# Variants of a minibinder against an RCK C-terminal domain-containing protein

The target is an RCK C-terminal domain-containing protein, or possibly one domain of it.

Target sequence: MDVIESDLPGVGKKHEVELGDGQVLVIVTHNTGQRELYLKPDADADSEKLLELSDRMARMVGTILEGAYFQPVESEHVETMLTEGTLLEWYAVDDSSPLVGETLASAQVGRETGVTVVAIQRGEDVLSAPDSGTELQAGDTLVVVGDRESCNAFETLLTGEETEE

Starting binder sequence: SRRLRREFRYLLRRLARLIDEIERRYRRYGESRRLAEKYVKKHKIVLKAARRAKEEHYEDLVEAMREILRFFEERFGINV

Predicted structure:
Amino acid sequence: MDVIESDLPGVGKKHEVELGDGQVLVIVTHNTGQRELYLKPDADADSEKLLELSDRMARMVGTILEGAYFQPVESEHVETMLTEGTLLEWYAVDDSSPLVGETLASAQVGRETGVTVVAIQRGEDVLSAPDSGTELQAGDTLVVVGDRESCNAFETLLTGEETEE
Amino acid sequence: SRRLRREFRYLLRRLARLIDEIERRYRRYGESRRLAEKYVKKHKIVLKAARRAKEEHYEDLVEAMREILRFFEERFGINV
């Protein structure tokens, strides 16, 4: 199915897209970036205006239409599983963390929390499945696997604060 | 453990494809691109760790890779 493109002198460009049911979607892109959308019930009918989009909104709608849009997080936890079970979480080691300078063994991460640290990102490097003697540093990102209770316990160790809830 | 090795290689391949697909789909589009780049950055950590992993750690990484693949399939309809 082809798209018919036309120039609209002084205004912008027009694209006509045949829809599979005989309707024609008409899109006018103004030189300003504004879009106007019209629908023709058939190729010979007058068009009826559907809506206008600013340049910004047209870019967003286009992204959605081609299936490329990731919604901004409207749920609280895009990175957390939607169901109970195993969680995969990323934790930054802050300068103030009591774990700075400790090892996974000396802080008893596995024993105290039940999480498994599967990776540490340190700058541009990634330490795979670090052994228990690996020293934790400020600026590390720890990737952990565990259930909600284990991850909560880990966060308490990491921050040095008892978490309410 | 032969079943575990096979599953690990399978999931590792799928995770690499997922990251490539996210980059391919979203490389040019504003807000969606920034969110996609965030996801790619985070999940590349797991991909790099898995590529370097010794077999004694495969079980945990299989778990991690399964969760990533499930998240994107369920949340965004991406299945590679």
């Amino acid at each position: 199915m082809d798209v018919i493109e036309s120039d609209l002198p002084g205004v912008g460009k027009k694209h006509e897209v045949e829809l599979g049911d005989g309707q024609v979607l008409v899109i006018v892109t103004h030189n300003t970036g504004q879009r106007e959308l019209y629908l023709k019930p058939d190729a010979d009918a007058d068009s009826e205006k559907l809506l206008e989009l600013s340049d910004r909104m047209a870019r967003m709608v286009g992204t959605i239409l081609e299936g490329a849009y990731f919604q901004p997080v409207e749920s609280e936890h895009v990175e957390t599983m939607l169901t109970e079970g195993t969680l995969l979480e990323w934790y930054a080691v802050d300068d103030s963390s009591p774990l700075v300078g400790e090892t996974l063994a000396s802080a008893q991460v596995g024993r105290e929390t039940g999480v498994t640290v599967v990776a540490i990102q340190r700058g541009e490097d990634v330490l795979s499945a670090p052994d228990s003697g690996t020293e934790l540093q400020a600026g590390d990102t720890l990737v952990v696997v565990g259930d909600r209770e284990s991850c909560n316990a880990f966060e308490t160790l990491l921050t040095g604060e008892e978490t309410e809830e | 453990s032969r079943r575990l090795r096979r599953e690990f290689r399978y999931l590792l391949r799928r995770l690499a494809r997922l990251i490539d697909e996210i980059e391919r789909r979203y490389r040019r589009y504003g807000e969606s691109r920034r969110l996609a780049e965030k996801y790619v950055k985070k999940h590349k950590i797991v991909l790099k760790a898995a590529r370097r992993a010794k077999e004694e750690h495969y079980e945990d990484l299989v778990e991690a890779m399964r969760e990533i693949l499930r998240f994107f399939e369920e949340r965004f309809g991406i299945n590679v």

All structures and outcomes here are computed predictions, not measurements, and real binding may differ.

## R75H

The first candidate carries R75H, in the binder's third helix, and is predicted to bind about as tightly as the starting design. The arginine only grazes target S75, V78 and L82, and the histidine makes no lasting contact. A hydrogen bond from binder E63 to target T86 also disappears, at no evident cost. The starting design remains the current lead.

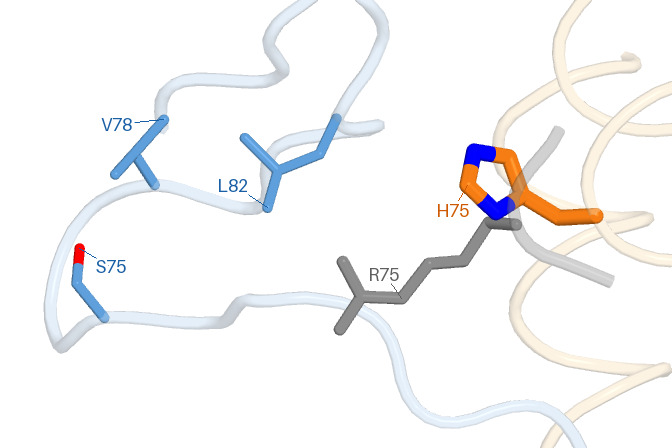
R75H near target S75, V78 and L82, with the old side chain in gray, the new one in orange and target residues in blue. In every panel, a dashed line is a polar contact in that particular model; only those that persist from model to model count as bonds in the text.

## A49Q

With A49Q, in the second helix, the binder is predicted to bind more weakly. The alanine rests against target S128 and hydrogen-bonds to it through its own backbone, whereas the glutamine candidate cannot be placed reliably on the target. The longer side chain probably lacks room, and alanine is kept.

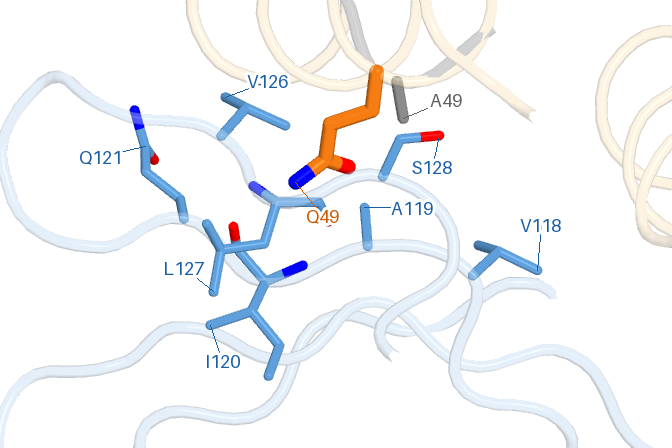
A49Q, overlaid on the earlier design's pose, with target V118, A119, Q121, V126 and S128.

## Y26H

Weaker binding is predicted for Y26H, in the first helix, and the mutation is dropped. The tyrosine lies against target A68 and F70 and forms a hydrogen bond to the backbone of target G67. With histidine the binding mode is uncertain; its smaller, more polar ring may be unable to span the same patch.

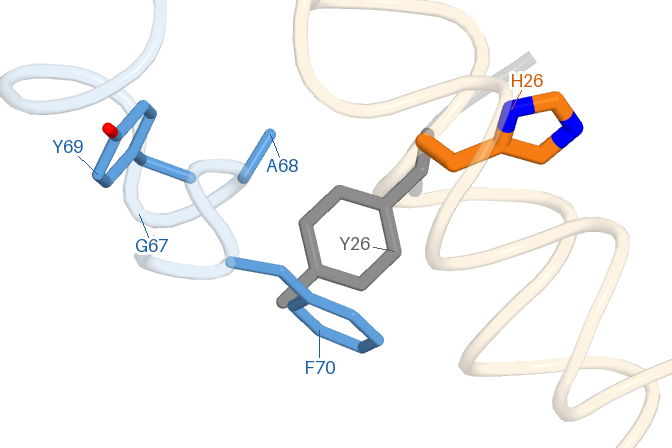
Y26H, superimposed on the earlier design's pose, beside target G67, A68, Y69 and F70.

## Y39V

The Y39V candidate, mutated in the second helix, is predicted to bind more weakly than the current lead. Tyrosine meets the aromatic ring of target F70, which a short, branched valine plausibly cannot reach. No dependable complex emerges to confirm this, and the tyrosine stays.

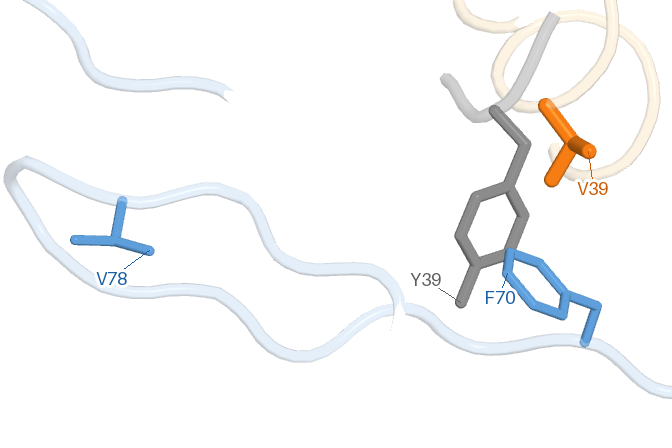
Y39V with target F70 and V78.

## V46W

V46W, in the second helix, weakens predicted binding and is not retained. Valine makes only slight contact with target W90 and V143, but slight contact need not mean spare room. The candidate has no well-defined position on the target, which suggests that the bulky indole does not fit.

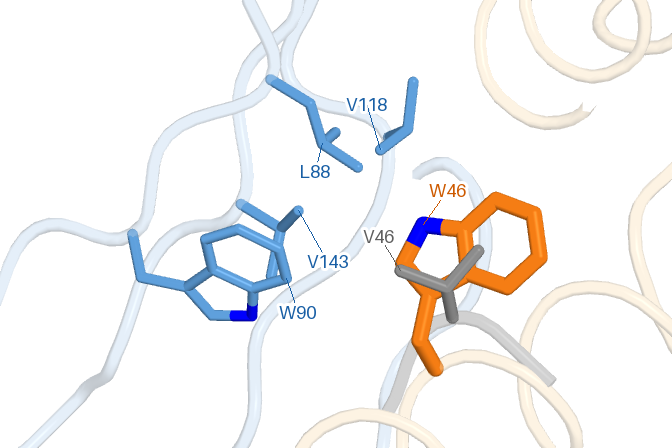
V46W, placed on the earlier design's pose, among target L88, W90, V118 and V143.

## R75E

R75E reverses a charge in the third helix, and the candidate is predicted to bind more weakly. The arginine's marginal contacts with target S75, V78 and L82 give way to an uncertain complex. Since histidine is tolerated here, the likelier cause is the added negative charge, perhaps repelled by acidic target residues such as E76 and E79. Arginine is kept.

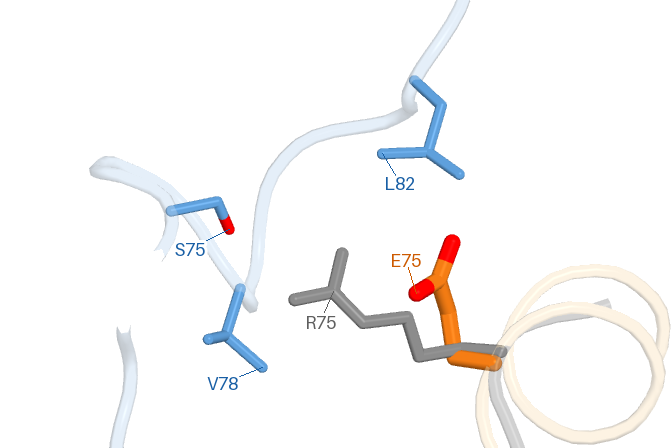
R75E, overlaid on the earlier design's pose, near target S75, V78 and L82.

## A49T

Carrying A49T in its second helix, the binder is expected to bind more weakly, so the current lead stands. The alanine's close fit against target S128 is replaced by an unreliable placement. Threonine and glutamine differ in shape, but both are larger and more polar than alanine, which points to a tight space.

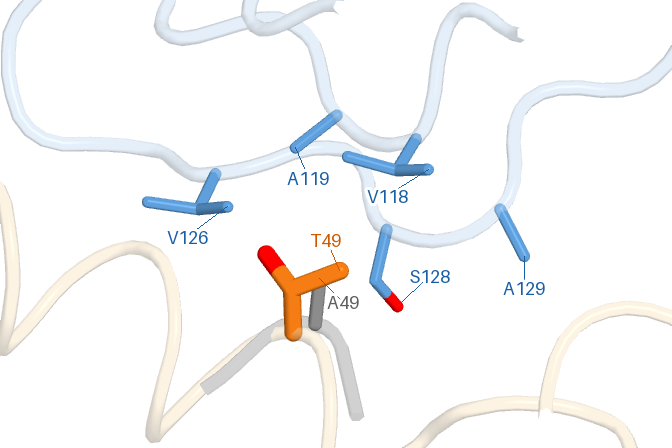
A49T with target V118, A119, V126, S128 and A129.

## K38R and E63Y

Together, K38R in the second helix and E63Y in the third leave predicted binding essentially unchanged. The lysine's salt bridge to target E79 is lost, and the arginine finds no stable partner. The tyrosine preserves the glutamate's hydrogen bond and packing with target T86 and also reaches target V145. Elsewhere, binder Y26 loses its hydrogen bond to target G67, and binder D60 leaves target T116. Gains and losses may cancel, and neither mutation is carried forward.

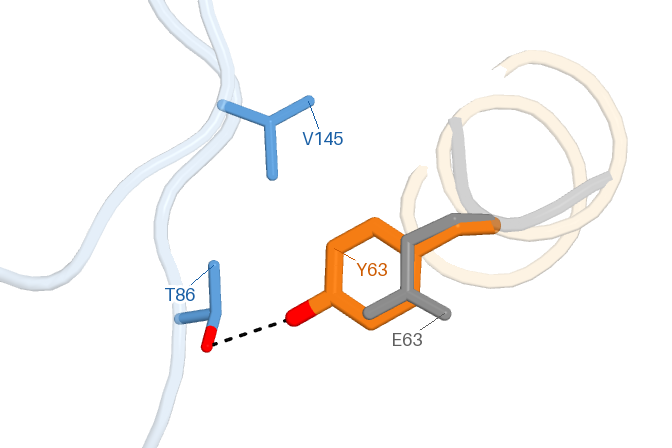
E63Y beside target T86 and V145, with the old binder overlaid on the new pose.

## R52Q

The candidate with R52Q, in the second helix, is predicted to bind more tightly and becomes the current lead. Glutamine keeps the arginine's hydrogen bond to the backbone of target V126 and adds packing against target S128. A shorter, neutral donor seems to sit more snugly along this strand. Binder E63 also gains contact with target V145, while binder Y26 loses its contacts with target G67, A68 and F70.

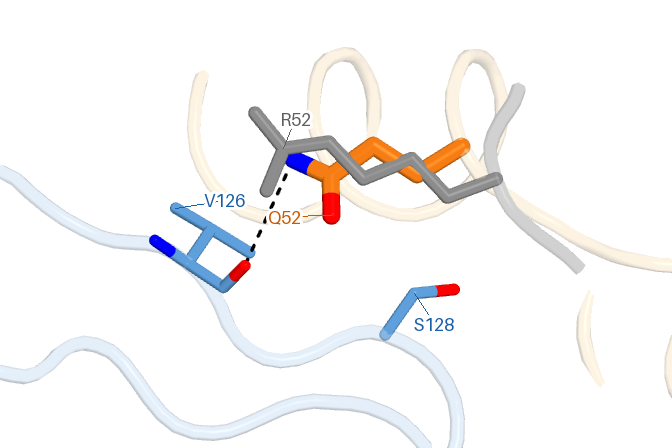
R52Q with target V126 and S128.

## H57E

Predicted binding is far weaker with H57E, in the third helix. Histidine sits against target A129, whereas the glutamate candidate adopts no trustworthy binding mode. A carboxylate is probably costly to withdraw from water beside this small nonpolar residue. Histidine is retained.

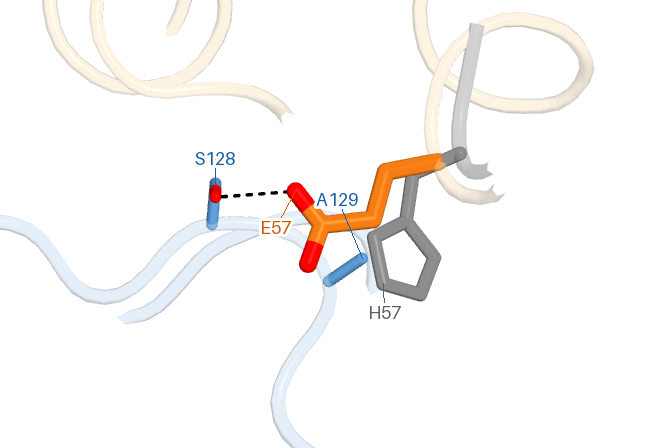
H57E with target S128 and A129.

## K38N and A53E

This candidate pairs K38N, in the second helix, with A53E, in the following loop, and is predicted to bind far more weakly. In the current lead the lysine has no persistent contact and the alanine only brushes target S128; the mutated complex is too uncertain to read. Glutamate may bring an unwelcome charge to the interface, or asparagine may destabilize the helix. Their effects cannot be separated, and both are discarded.

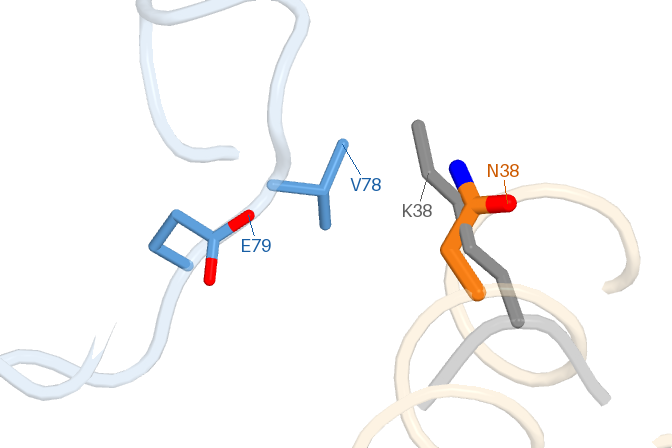
K38N near target V78 and E79.

## L61F and A64V

With L61F and A64V, both in the third helix, the binder is predicted to bind more tightly, and the pair joins the current lead. Valine, like alanine, lies against target L88. Phenylalanine keeps the leucine's light contact with target V118 and S128 and just reaches A129. Meanwhile, binder D60 loses its packing with target T116, as does binder E63 with target T86 and V145. The contacts alone do not explain the gain. Larger hydrophobic side chains may fill the interface better, but neither mutation can be credited individually.

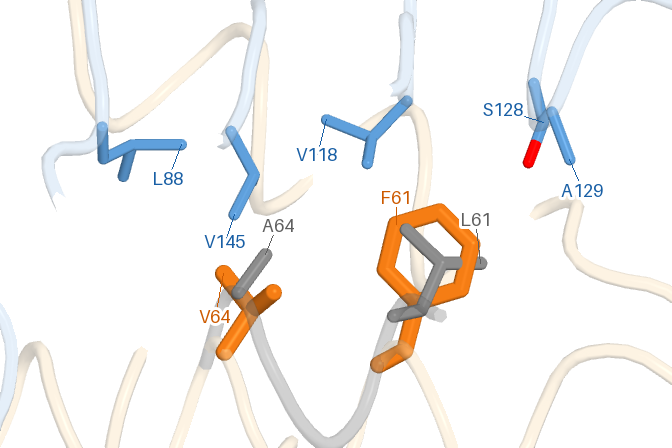
A64V and L61F with target L88, V118, S128, A129 and V145.

## S32M

S32M, in the loop after the first helix, gives a candidate predicted to bind more weakly. Serine contacts target F70 and hydrogen-bonds to its backbone. Methionine spreads across target T63, Y69 and F70 but loses that bond, and the broader packing apparently fails to compensate. Serine stays.

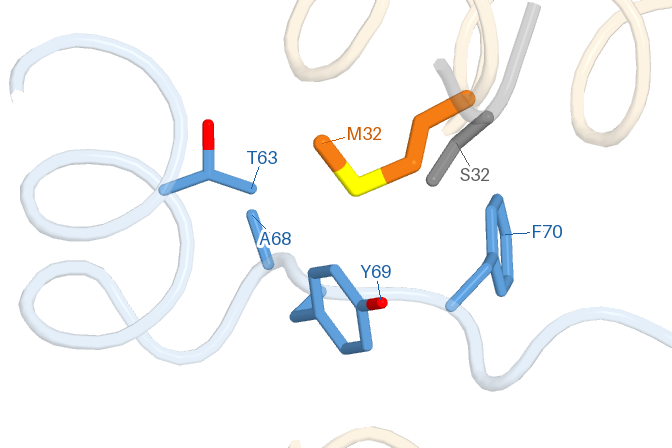
S32M with target T63, A68, Y69 and F70.

## D60M

Tighter binding is predicted for D60M, in the third helix, and the mutation is carried forward. The aspartate has no stable target contact in the current lead, while methionine settles against target V118. Binder F61 now engages the same valine more fully. Exchanging a charge for a flexible nonpolar side chain plausibly completes a hydrophobic cluster.

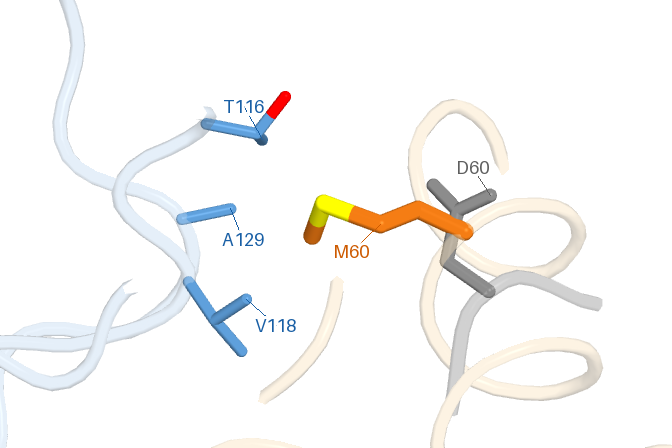
D60M with target T116, V118 and A129.

## E31M

The E31M candidate, mutated in the loop after the first helix, is predicted to bind more tightly and takes over as the current lead. Glutamate lightly touches target R56 and P72, and methionine only skims target Y69, so local contacts explain little. The binder shifts, however: its R75 forms a salt bridge with target E66, its Y26 sits clear of target A68 and F70, and its A36 leaves target F70. The benefit may come from this repositioning.

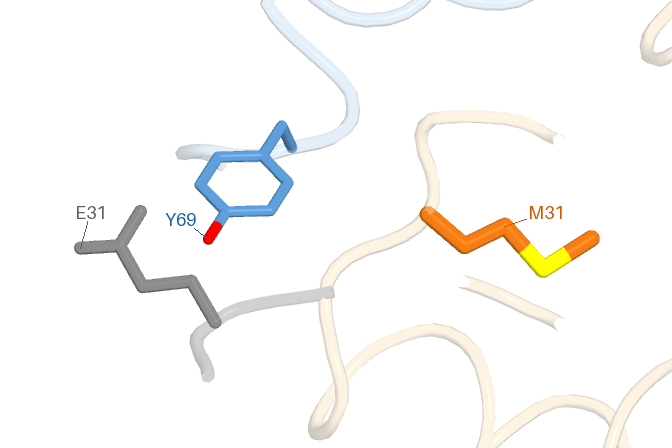
E31M near target Y69, with the old binder superimposed on the new pose.

## F61N

With F61N in the third helix, the binder is predicted to bind far more weakly. Phenylalanine covers target V118, whereas asparagine holds no consistent contact. Binder I45 also loses target V143, although binder V46 gains packing against target W90. As both leucine and phenylalanine serve in leads, the position appears to need a sizeable hydrophobic side chain. Phenylalanine is kept.

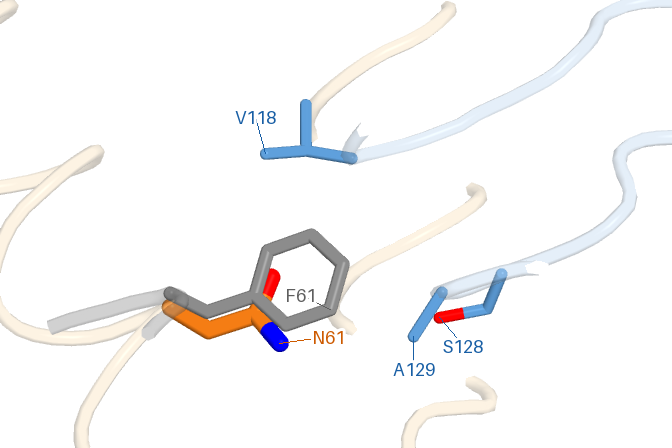
F61N with target V118, S128 and A129.

## L35I and K42R

L35I and K42R, both in the second helix, yield a candidate predicted to bind about as tightly as the current lead. Position 35 trades target A68 for Q71. Arginine retains the lysine's packing and backbone hydrogen bond with target W90 and adds a bond to the backbone of target E76, while binder E67 gains one to the backbone of target T83. These additions bring no net benefit, perhaps because they only replace bonds to water. Neither mutation is adopted.

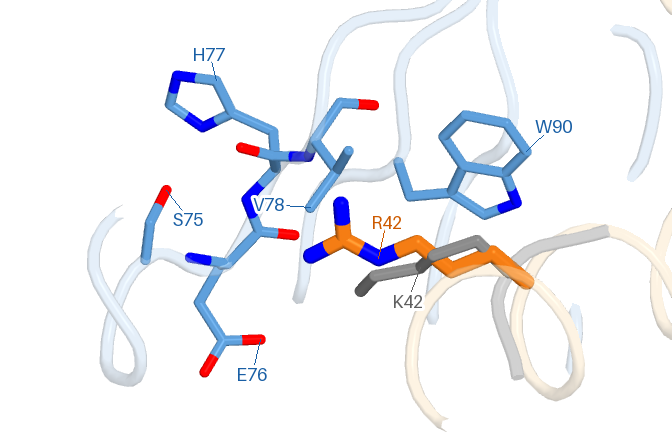
K42R with target S75, E76, H77, V78 and W90.

## The design combining E31M, R52Q, D60M, L61F and A64V

The best design overall carries these five mutations. It is predicted to bind far more tightly than the starting design, and its interface is modelled with confidence.

Final binder sequence: SRRLRREFRYLLRRLARLIDEIERRYRRYGMSRRLAEKYVKKHKIVLKAARQAKEEHYEMFVEVMREILRFFEERFGINV

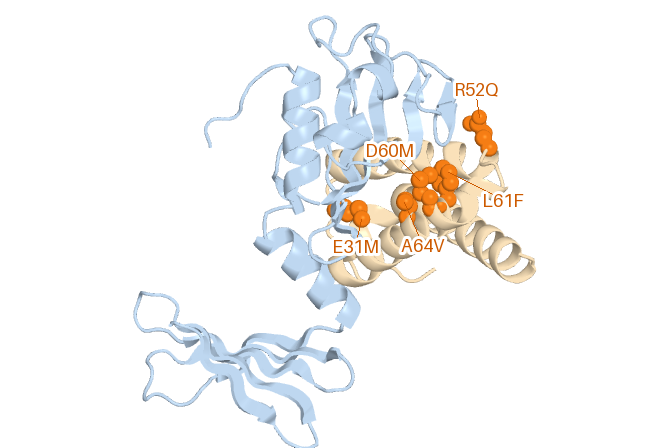
The whole final complex, with the target in pale blue, the binder in pale orange and side chains that differ from the start as orange spheres.

The predictions favor a binder whose second and third helices cover the target's strands with nonpolar side chains. Binder M60 and F61 share target V118, V64 and I68 meet target L88, and I45 lies against target Q121, V126 and V143. Binder K42 and H43 engage target W90, while Y39 and F71 extend the interface to target V78, T80 and M81. Several of these positions are never varied, so their roles rest on modelled contacts alone.

Around this core, the predictions favor close fit and well-placed polar groups. On the binder, that means a small alanine at 49 against target S128, glutamine at 52 bonding to the backbone of target V126, and histidine at 57 beside target A129. Arginine at 75 pairs with target E66 in the final pose. The binder's first loop does better with methionine than glutamate at 31, but with serine than methionine at 32.

The binder mutations to avoid, by these predictions, are larger residues at 49, tryptophan at 46, a small polar residue at 61, glutamate at 57 or 75, and the K38N and A53E pair. Y26H and Y39V are also disfavored, at least in the starting design. Extra contacts alone do not ensure tighter predicted binding; the most consistent preference is for hydrophobic side chains at binder positions 60 and 61, over target V118.